User: The target is the flagellar secretion chaperone FliS.

Target sequence: MNGLQAYQRVNAQTSITDADPHKLIQLLYNGALERINMAKARMQAKDYEGKGKLISKAIEIIGGLRGFLDFEKGGDLAVRLESLYDYMERTLFEANLKNDVAKLDEVADLLRSIKEGWDGIREQATAQQQQAV

Starting minibinder sequence: GVEEQLRSLEAVVEALEGAESGEEALPYFVFFGQELILFLQLNPELTPEEAAEAQRLYQRYTRYFERHPAELEAEAHEFLNR

Computed backbone of the complex, before any changes:
């Protein structure tokens, strides 16, 4: 087995298993989404201290995603993303203040929509590759 | 329009490719993904040329990740644990 064949085998295995950019992006969005879902359960169980800690962490994660934006490079896409994240943070803040499950669900739905969009990118890339073959 | 948004995506992937550490790379890595999702949602009907350009940018993005996966993974976990 020459070096090219070994490289191709290693590269294919890495791309399939652990080195997937899709999984990395999902990890970040799931970090916020999981905390919102746990906060909803805590709020319904009247564990207001536990719920507050989880919502605060979700706000921090979303704030970090907002902090990654670069308006010089990203233009109108960055402006739209900033508005979306700002809305999520404000809505989570209000949900926490008022113990409002519907507002938690609203943000969770937005995060799921982003995740579904990312899943669609991976599926589209796979389909385009198959069509080219 | 679509052309300006594609130039924005290209500028972000260029910044990612120029990063000298995982700490510098993670923001642009995540930002490109965020922008690509929104771009495709705003533009469900791309011309074949526009779709091919978006695909080429996505391939540059995934190739960067394939060369630096452990570094980016470490920074992502650090970000979540802050």
């Amino acid at each position: 087995m020459n070096g090219l064949q070994a490289y191709q085998r290693v590269n294919a295995q890495t791309s399939i298993t652990d080195a997937d950019p899709h999984k990395l992006i999902q990890l970040l969005y799931n970090g916020a989404l999981e905390r919102i879902n746990m906060a909803k359960a805590r709020m319904q169980a009247k564990d207001y201290e536990g719920k507050g800690k989880l919502i605060s962490k979700a706000i921090e994660i979303i704030g970090g995603l907002r902090g990654f934006l670069d308006f010089e490079k990203g233009g109108d896409l960055a402006v739209r993303l900033e508005s979306l994240y700002d809305y999520m943070e404000r809505t989570l803040f209000e949900a926490n203040l008022k113990n409002d499950v519907a507002k938690l669900d609203e943000v969770a739905d937005l995060l799921r929509s982003i995740k579904e969009g990312w899943d669609g990118i991976r599926e589209q890339a796979t389909a385009q590759q198959q069509q080219a073959v | 329009g679509v052309e300006e948004q594609l130039r924005s995506l290209e500028a972000v992937v260029e910044a990612l490719e120029g990063a000298e550490s995982g700490e510098e790379a993670l923001p642009y890595f995540v930002f490109f993904g965020q922008e690509l999702i929104l771009f495709l949602q705003l533009n469900p009907e791309l011309t074949p040329e526009e779709a091919a350009e978006a695909q080429r940018l996505y391939q540059r993005y995934t190739r960067y990740f394939e060369r630096h996966p452990a570094e980016l993974e470490a920074e992502a976990h650090e970000f979540l644990n802050r």

Expert: All structures and binding changes here are computer predictions, with nothing measured in the lab.

User: What does Pro27Trp do in the binder's second helix?

Expert: It scores below the starting design, which remains the current lead. Pro27 rests against target Phe68, and tryptophan keeps that contact while reaching target Gly64. New hydrogen bonds appear elsewhere, but binder Leu26 loses target Phe68 and binder Phe79 loses target Leu65. The bulky ring may be disturbing its neighbours' packing.

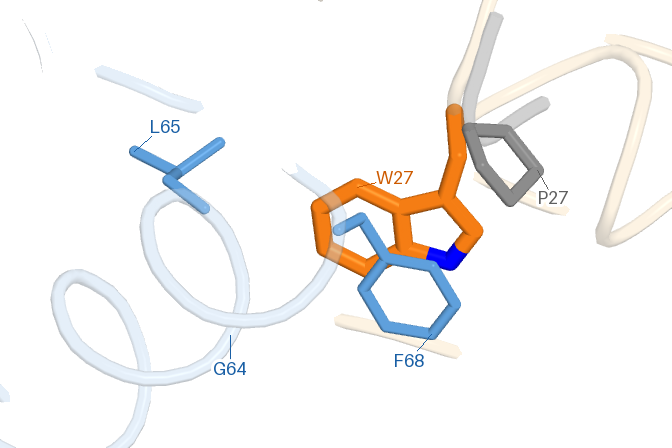
Pro27Trp is shown with the old side chain in gray, the new one in orange, and target Gly64, Leu65 and Phe68 in blue. Here and below, any dashes link polar atoms that lie close in one sampled model; a bond that most other predictions lack is treated as absent in the text.

User: What about Phe79Leu, in the fourth helix?

Expert: This mutant also scores below the current lead. Phenylalanine spans target Leu28, Ile61, Gly64, Leu65 and Phe68. Leucine retains only Leu28 and Phe68, although its backbone gains a hydrogen bond to target Lys57. This broad hydrophobic patch seems to need the coverage of the ring, so Phe79 stays.

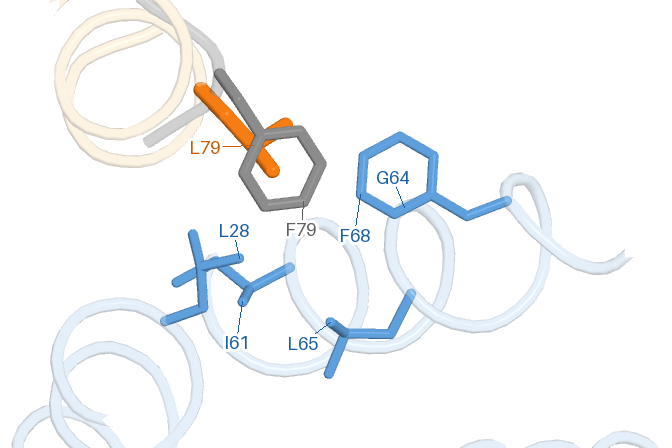
Phe79Leu is shown with target Leu28, Ile61, Gly64, Leu65 and Phe68.

User: How does Gln55Tyr fare in the third helix?

Expert: It scores about level with the current lead and is not kept. Glutamine only grazes target Ala125 and Gln128, whereas tyrosine settles against Gln128, and binder Tyr58 picks up target His22. Extra contact in this lightly engaged spot apparently adds little.

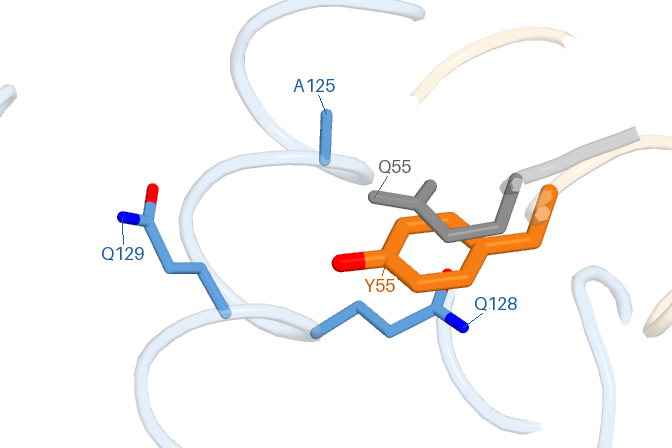
Gln55Tyr appears beside target Ala125, Gln128 and Gln129.

User: And Glu73Leu, in the fourth helix?

Expert: The score is essentially unchanged, so Glu73 stays. Glutamate lies just within reach of target Ala19 and Leu24, and leucine makes fuller contact with Leu24. Pairing two leucines is chemically reasonable, but brings no predicted gain in binding here.

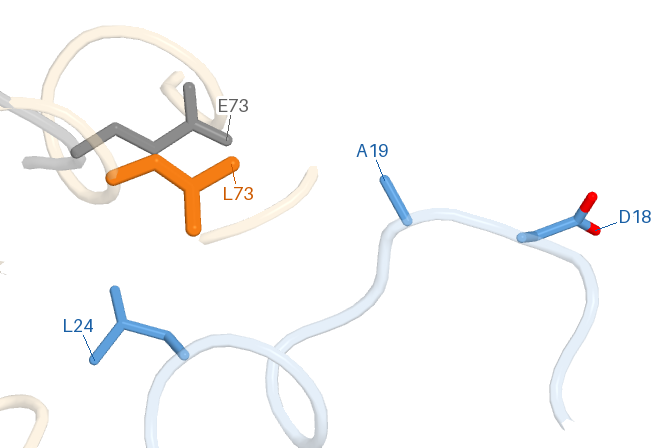
Glu73Leu is shown near target Asp18, Ala19 and Leu24.

User: What happens with Phe29Trp in the second helix?

Expert: The mutant scores below the current lead and is dropped. Both rings contact target Pro21, Leu24 and Ile25, and binder Tyr58 even gains target His22, so the contacts do not explain the decline. The larger ring might fit the same surface less comfortably.

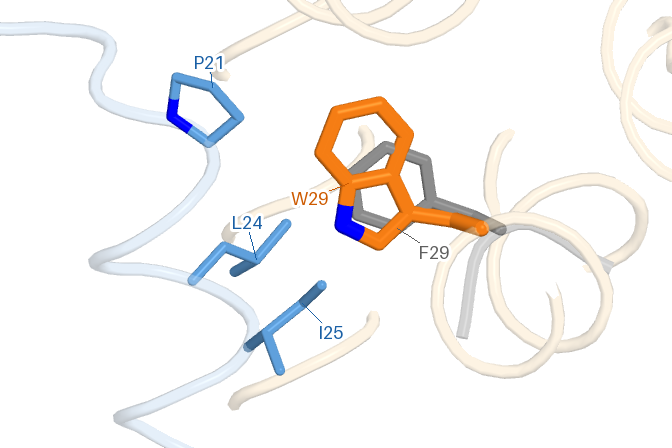
Phe29Trp is drawn with target Pro21, Leu24 and Ile25.

User: What about Phe31Gln, on the same helix?

Expert: It scores above the current lead and takes its place. Phenylalanine lies against target Leu69, Asp70, Gly74, Ala78 and Leu81. Glutamine keeps only the loop residues Leu69 and Asp70, but adds a hydrogen bond to the Asp70 backbone. Elsewhere, binder Leu9 meets target Leu77, and binder Glu35 gains contact with target Gly74 and a hydrogen bond to the Ala78 backbone. Binder Ser8 loses its bond to the backbone of target Lys73.

Loops often leave backbone groups free to pair, so an amide may suit this spot better than a nonpolar ring, though the surrounding adjustments could also contribute.

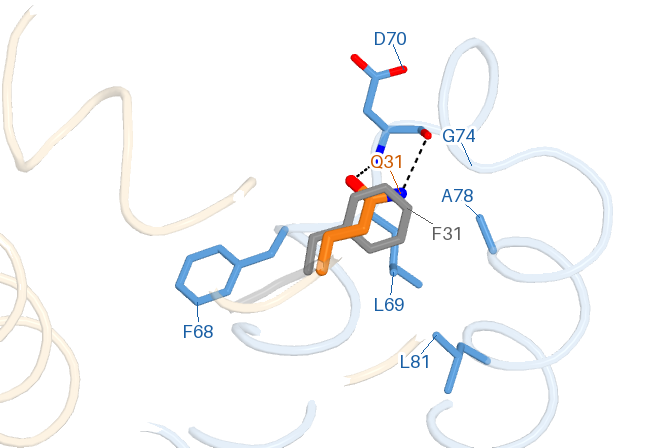
Phe31Gln is shown among target Phe68, Leu69, Asp70, Gly74, Ala78 and Leu81.

User: With Gln31 in place, what does Gln34Tyr do one turn along?

Expert: It scores about the same as the current lead and is not adopted. Glutamine touches target Leu81 and Tyr85 and hydrogen bonds to the latter. Tyrosine contacts target Ile25, Tyr29, Leu65, Leu81 and Ile114, and bonds to the Ile25 backbone. Meanwhile, binder Tyr28 loses target Lys73 and binder Glu35 loses target Gly74. The gains and losses may cancel.

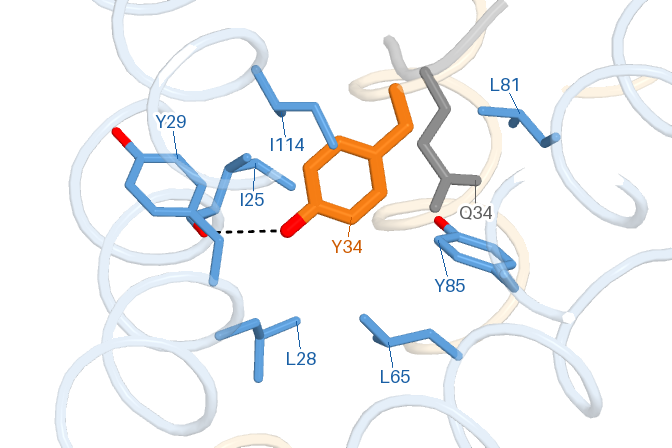
Gln34Tyr appears with target Ile25, Tyr29, Leu65, Leu81, Tyr85 and Ile114.

User: How about Tyr28Glu, also in the second helix?

Expert: That swap scores below the current lead, so Tyr28 remains. Tyrosine lies against target Asp70 and Lys73 and hydrogen bonds to Asp70. Glutamate trades this for a salt bridge with Lys73, and binder Glu35 loses its bond to the backbone of target Ala78. A charged glutamate cannot donate a hydrogen bond to aspartate and may repel it, which could outweigh the salt bridge.

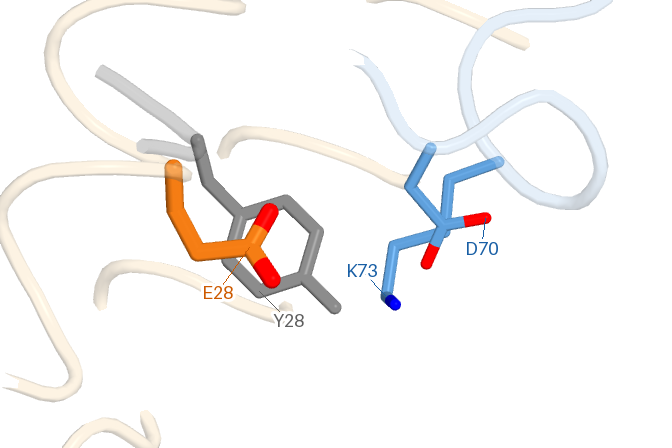
Tyr28Glu is drawn beside target Asp70 and Lys73.

User: And Leu36Thr, farther along that helix?

Expert: The mutant roughly ties with the current lead, which keeps Leu36. Leucine rests on target Ile121, while the shorter threonine hardly reaches it. This particular hydrophobic contact appears dispensable.

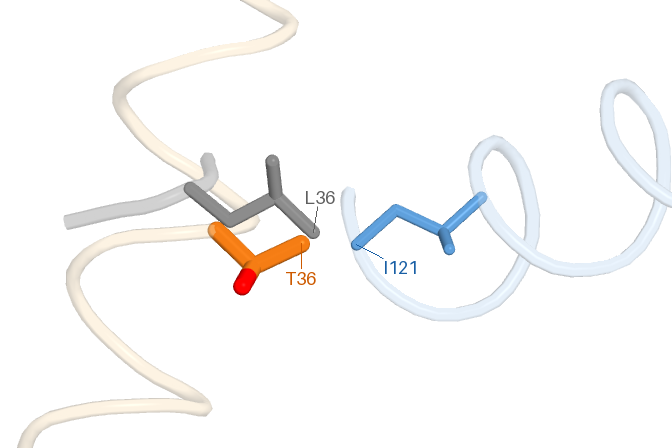
Leu36Thr is shown with target Ile121.

User: What does Gln34Ala do?

Expert: It scores above the current lead and is carried forward with Gln31. Alanine keeps contact with target Leu81 but gives up Tyr85, including the hydrogen bond. Binder Tyr58 gains target Trp118, while binder Glu35 loses target Gly74. Alanine favors helices and avoids burying a polar group in largely hydrophobic surroundings, either of which might help. Since the far-reaching tyrosine only ties with glutamine, more contact does not seem to be what this position needs.

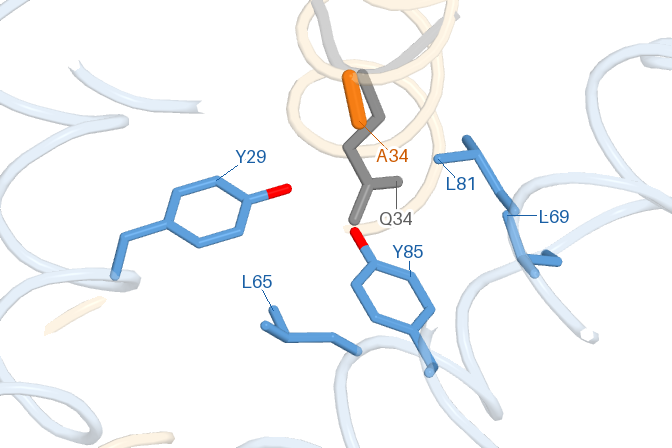
Gln34Ala appears among target Tyr29, Leu65, Leu69, Leu81 and Tyr85.

User: What about Ala76Arg in the fourth helix?

Expert: It scores on a par with the current lead, and Ala76 stays. Alanine touches target Leu24, and the long arginine chain extends this to Leu27 and Leu28. However, binder His77 and Leu80 both lose target Leu27, so arginine may simply take over surface that its neighbours already cover.

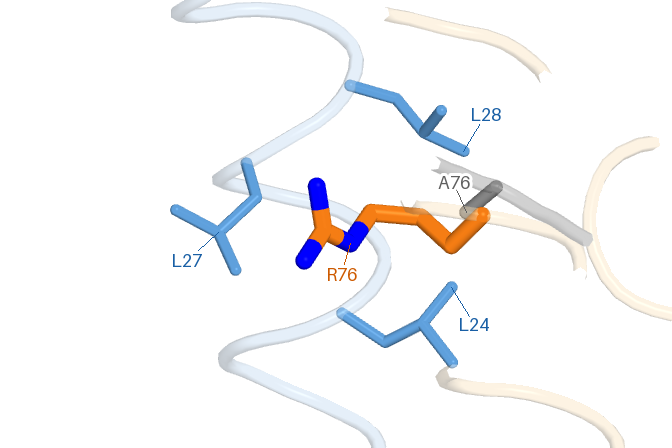
Ala76Arg is drawn with target Leu24, Leu27 and Leu28.

User: How does Phe29Arg fare in the second helix?

Expert: This mutant scores far below the current lead and is discarded. Phenylalanine covers target Pro21, Leu24 and Ile25, while arginine holds only Leu24. Binder Leu26 and Val30 gain contact with that leucine too, but binder Tyr28, Phe65 and Phe79 lose target Lys73, Asp20 and Leu65, respectively. Putting a charge on this nonpolar patch probably unsettles the wider interface. Together with the tryptophan result, this suggests that both shape and hydrophobicity matter here.

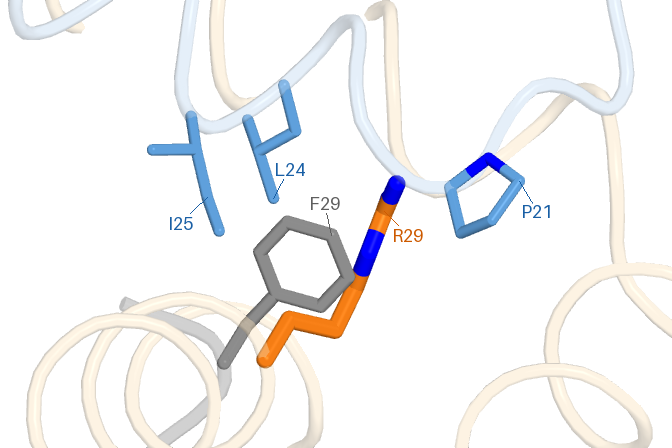
Phe29Arg is shown beside target Pro21, Leu24 and Ile25.

User: And Leu38Met, on the same helix?

Expert: The score hardly moves, so Leu38 is retained. Both side chains contact target Leu77, Arg80 and Leu81, as might be expected of similarly sized hydrophobic residues. Binder Tyr58 loses target Trp118 and binder Thr62 loses target Pro21, without evident cost.

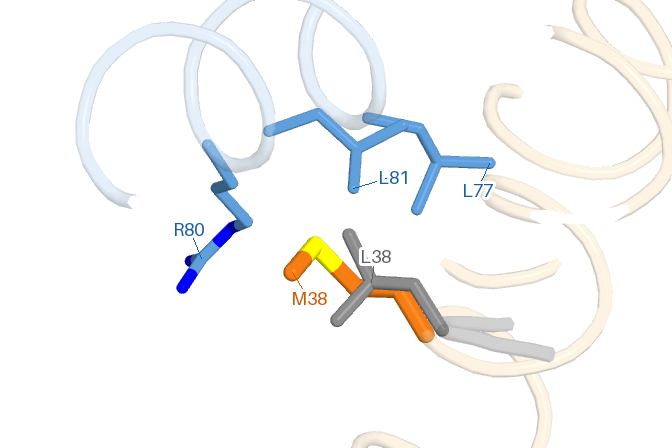
Leu38Met appears with target Leu77, Arg80 and Leu81.

User: What happens with Gln5Glu in the binder's first helix?

Expert: It scores about level with the current lead and is not taken up. Glutamine hydrogen bonds to target Asp76, whereas glutamate puts a like charge near it. Both touch target Leu77. The pairing looks unfavorable, and the contacts alone do not explain why it is tolerated.

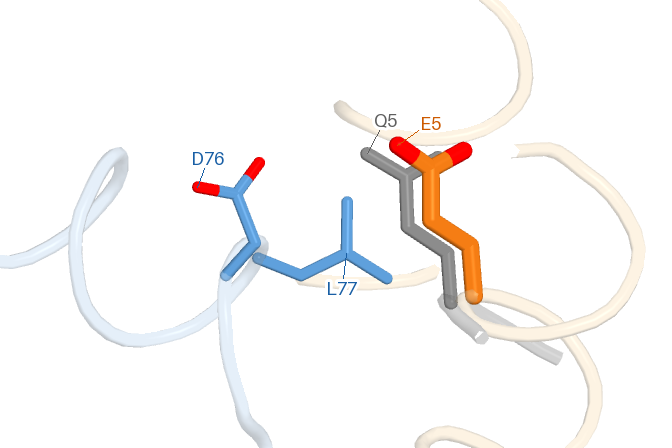
Binder Gln5Glu is drawn next to target Asp76 and Leu77.

User: What about Glu73Gln, back in the fourth helix?

Expert: There is no real change in score, and Glu73 stays. In the current lead, glutamate lies against target Leu24, and glutamine instead bonds to the backbone of target Asp18. Binder Tyr58 and Thr62 lose target Trp118 and Pro21, respectively. With leucine also making no difference, this position seems to accept varied chemistry.

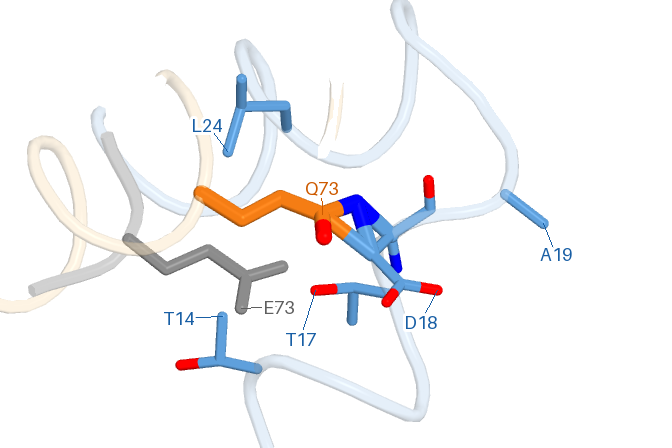
Glu73Gln is shown with target Thr14, Thr17, Asp18, Ala19 and Leu24.

User: How does Gly33Ala do in the second helix?

Expert: The mutant scores above the current lead, so Ala33 joins Gln31 and Ala34. Glycine scarcely reaches target Trp118, while alanine nestles against both Trp118 and Ile25. Binder Thr62 loses target Pro21. The added methyl group probably fills a small hydrophobic gap, and replacing flexible glycine may also steady the helix.

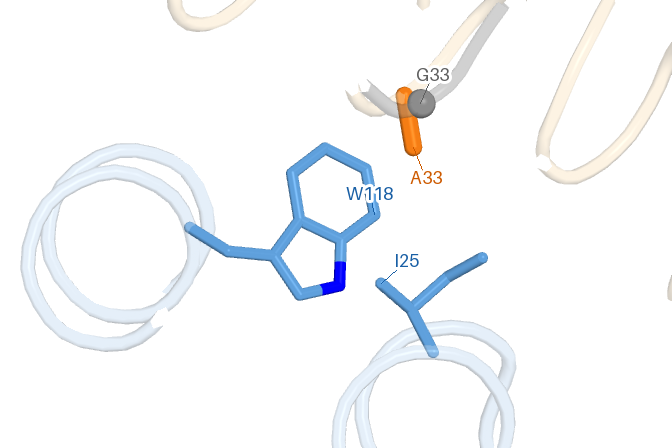
Gly33Ala appears with target Ile25 and Trp118.

User: And His77Tyr, in the fourth helix?

Expert: It scores much like the current lead and is left out. Either ring rests on target Leu27, and the only addition is between binder Gln55 and target Gln128. Tyrosine seems to do the same job as histidine.

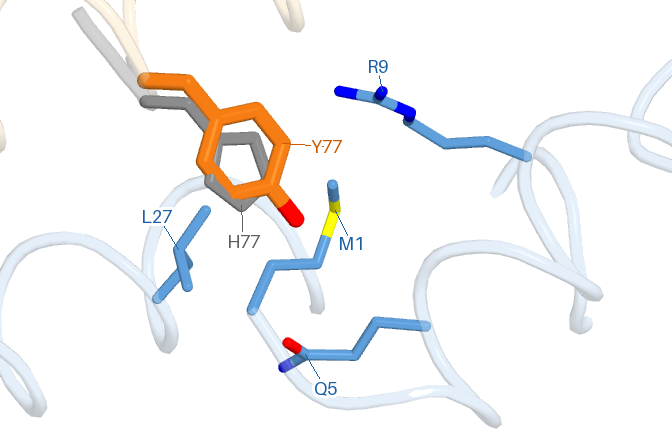
His77Tyr is drawn with target Met1, Gln5, Arg9 and Leu27.

User: What does Leu26Phe do in the second helix?

Expert: This swap scores about even with the current lead, so Leu26 stays. Phenylalanine keeps leucine's contact with target Phe68 and adds Leu28, while binder His77 loses target Leu27. There appears to be room for a larger hydrophobic group, but no reward for it.

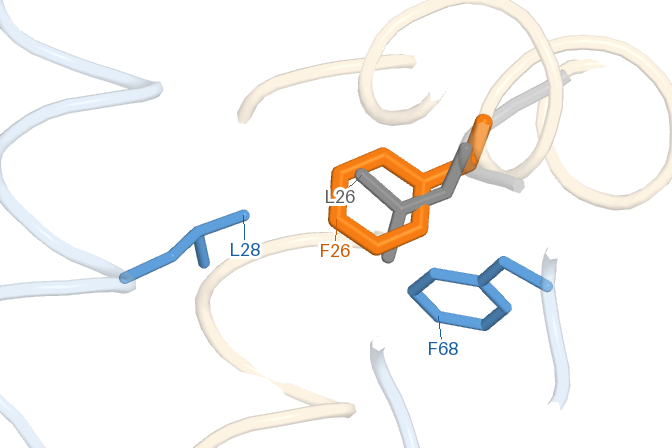
Leu26Phe is shown beside target Leu28 and Phe68.

User: Which design ranks highest overall?

Expert: It is the one carrying Phe31Gln, Gly33Ala and Gln34Ala. It scores far above the starting design, and its interface is predicted with confidence.

Its sequence is: GVEEQLRSLEAVVEALEGAESGEEALPYFVQFAAELILFLQLNPELTPEEAAEAQRLYQRYTRYFERHPAELEAEAHEFLNR

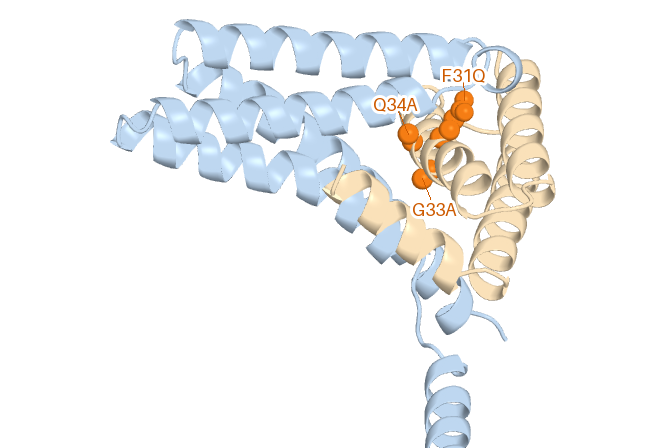
The whole final complex is shown with FliS in pale blue, the binder in pale orange, and the side chains from Phe31Gln, Gly33Ala and Gln34Ala as orange spheres.

User: What does FliS want from a binder?

Expert: The predictions favor phenylalanine on two hydrophobic patches: binder Phe29 against target Pro21, Leu24 and Ile25, and binder Phe79 across target Leu28, Ile61, Gly64, Leu65 and Phe68. At the target loop around Asp70, they favor neutral hydrogen bond donors, namely binder Tyr28 and Gln31. At binder positions 33 and 34, they prefer small, helix-forming alanines, the first facing target Ile25 and Trp118 and the second facing target Leu81.

The swaps tried at binder positions 5, 26, 36, 38, 55, 73, 76 and 77 leave predicted binding about the same, even where they add contact. The changes to avoid in the binder, according to the predictions, are tryptophan at 27 or 29, glutamate at 28, the smaller leucine at 79 and, above all, charged arginine at 29.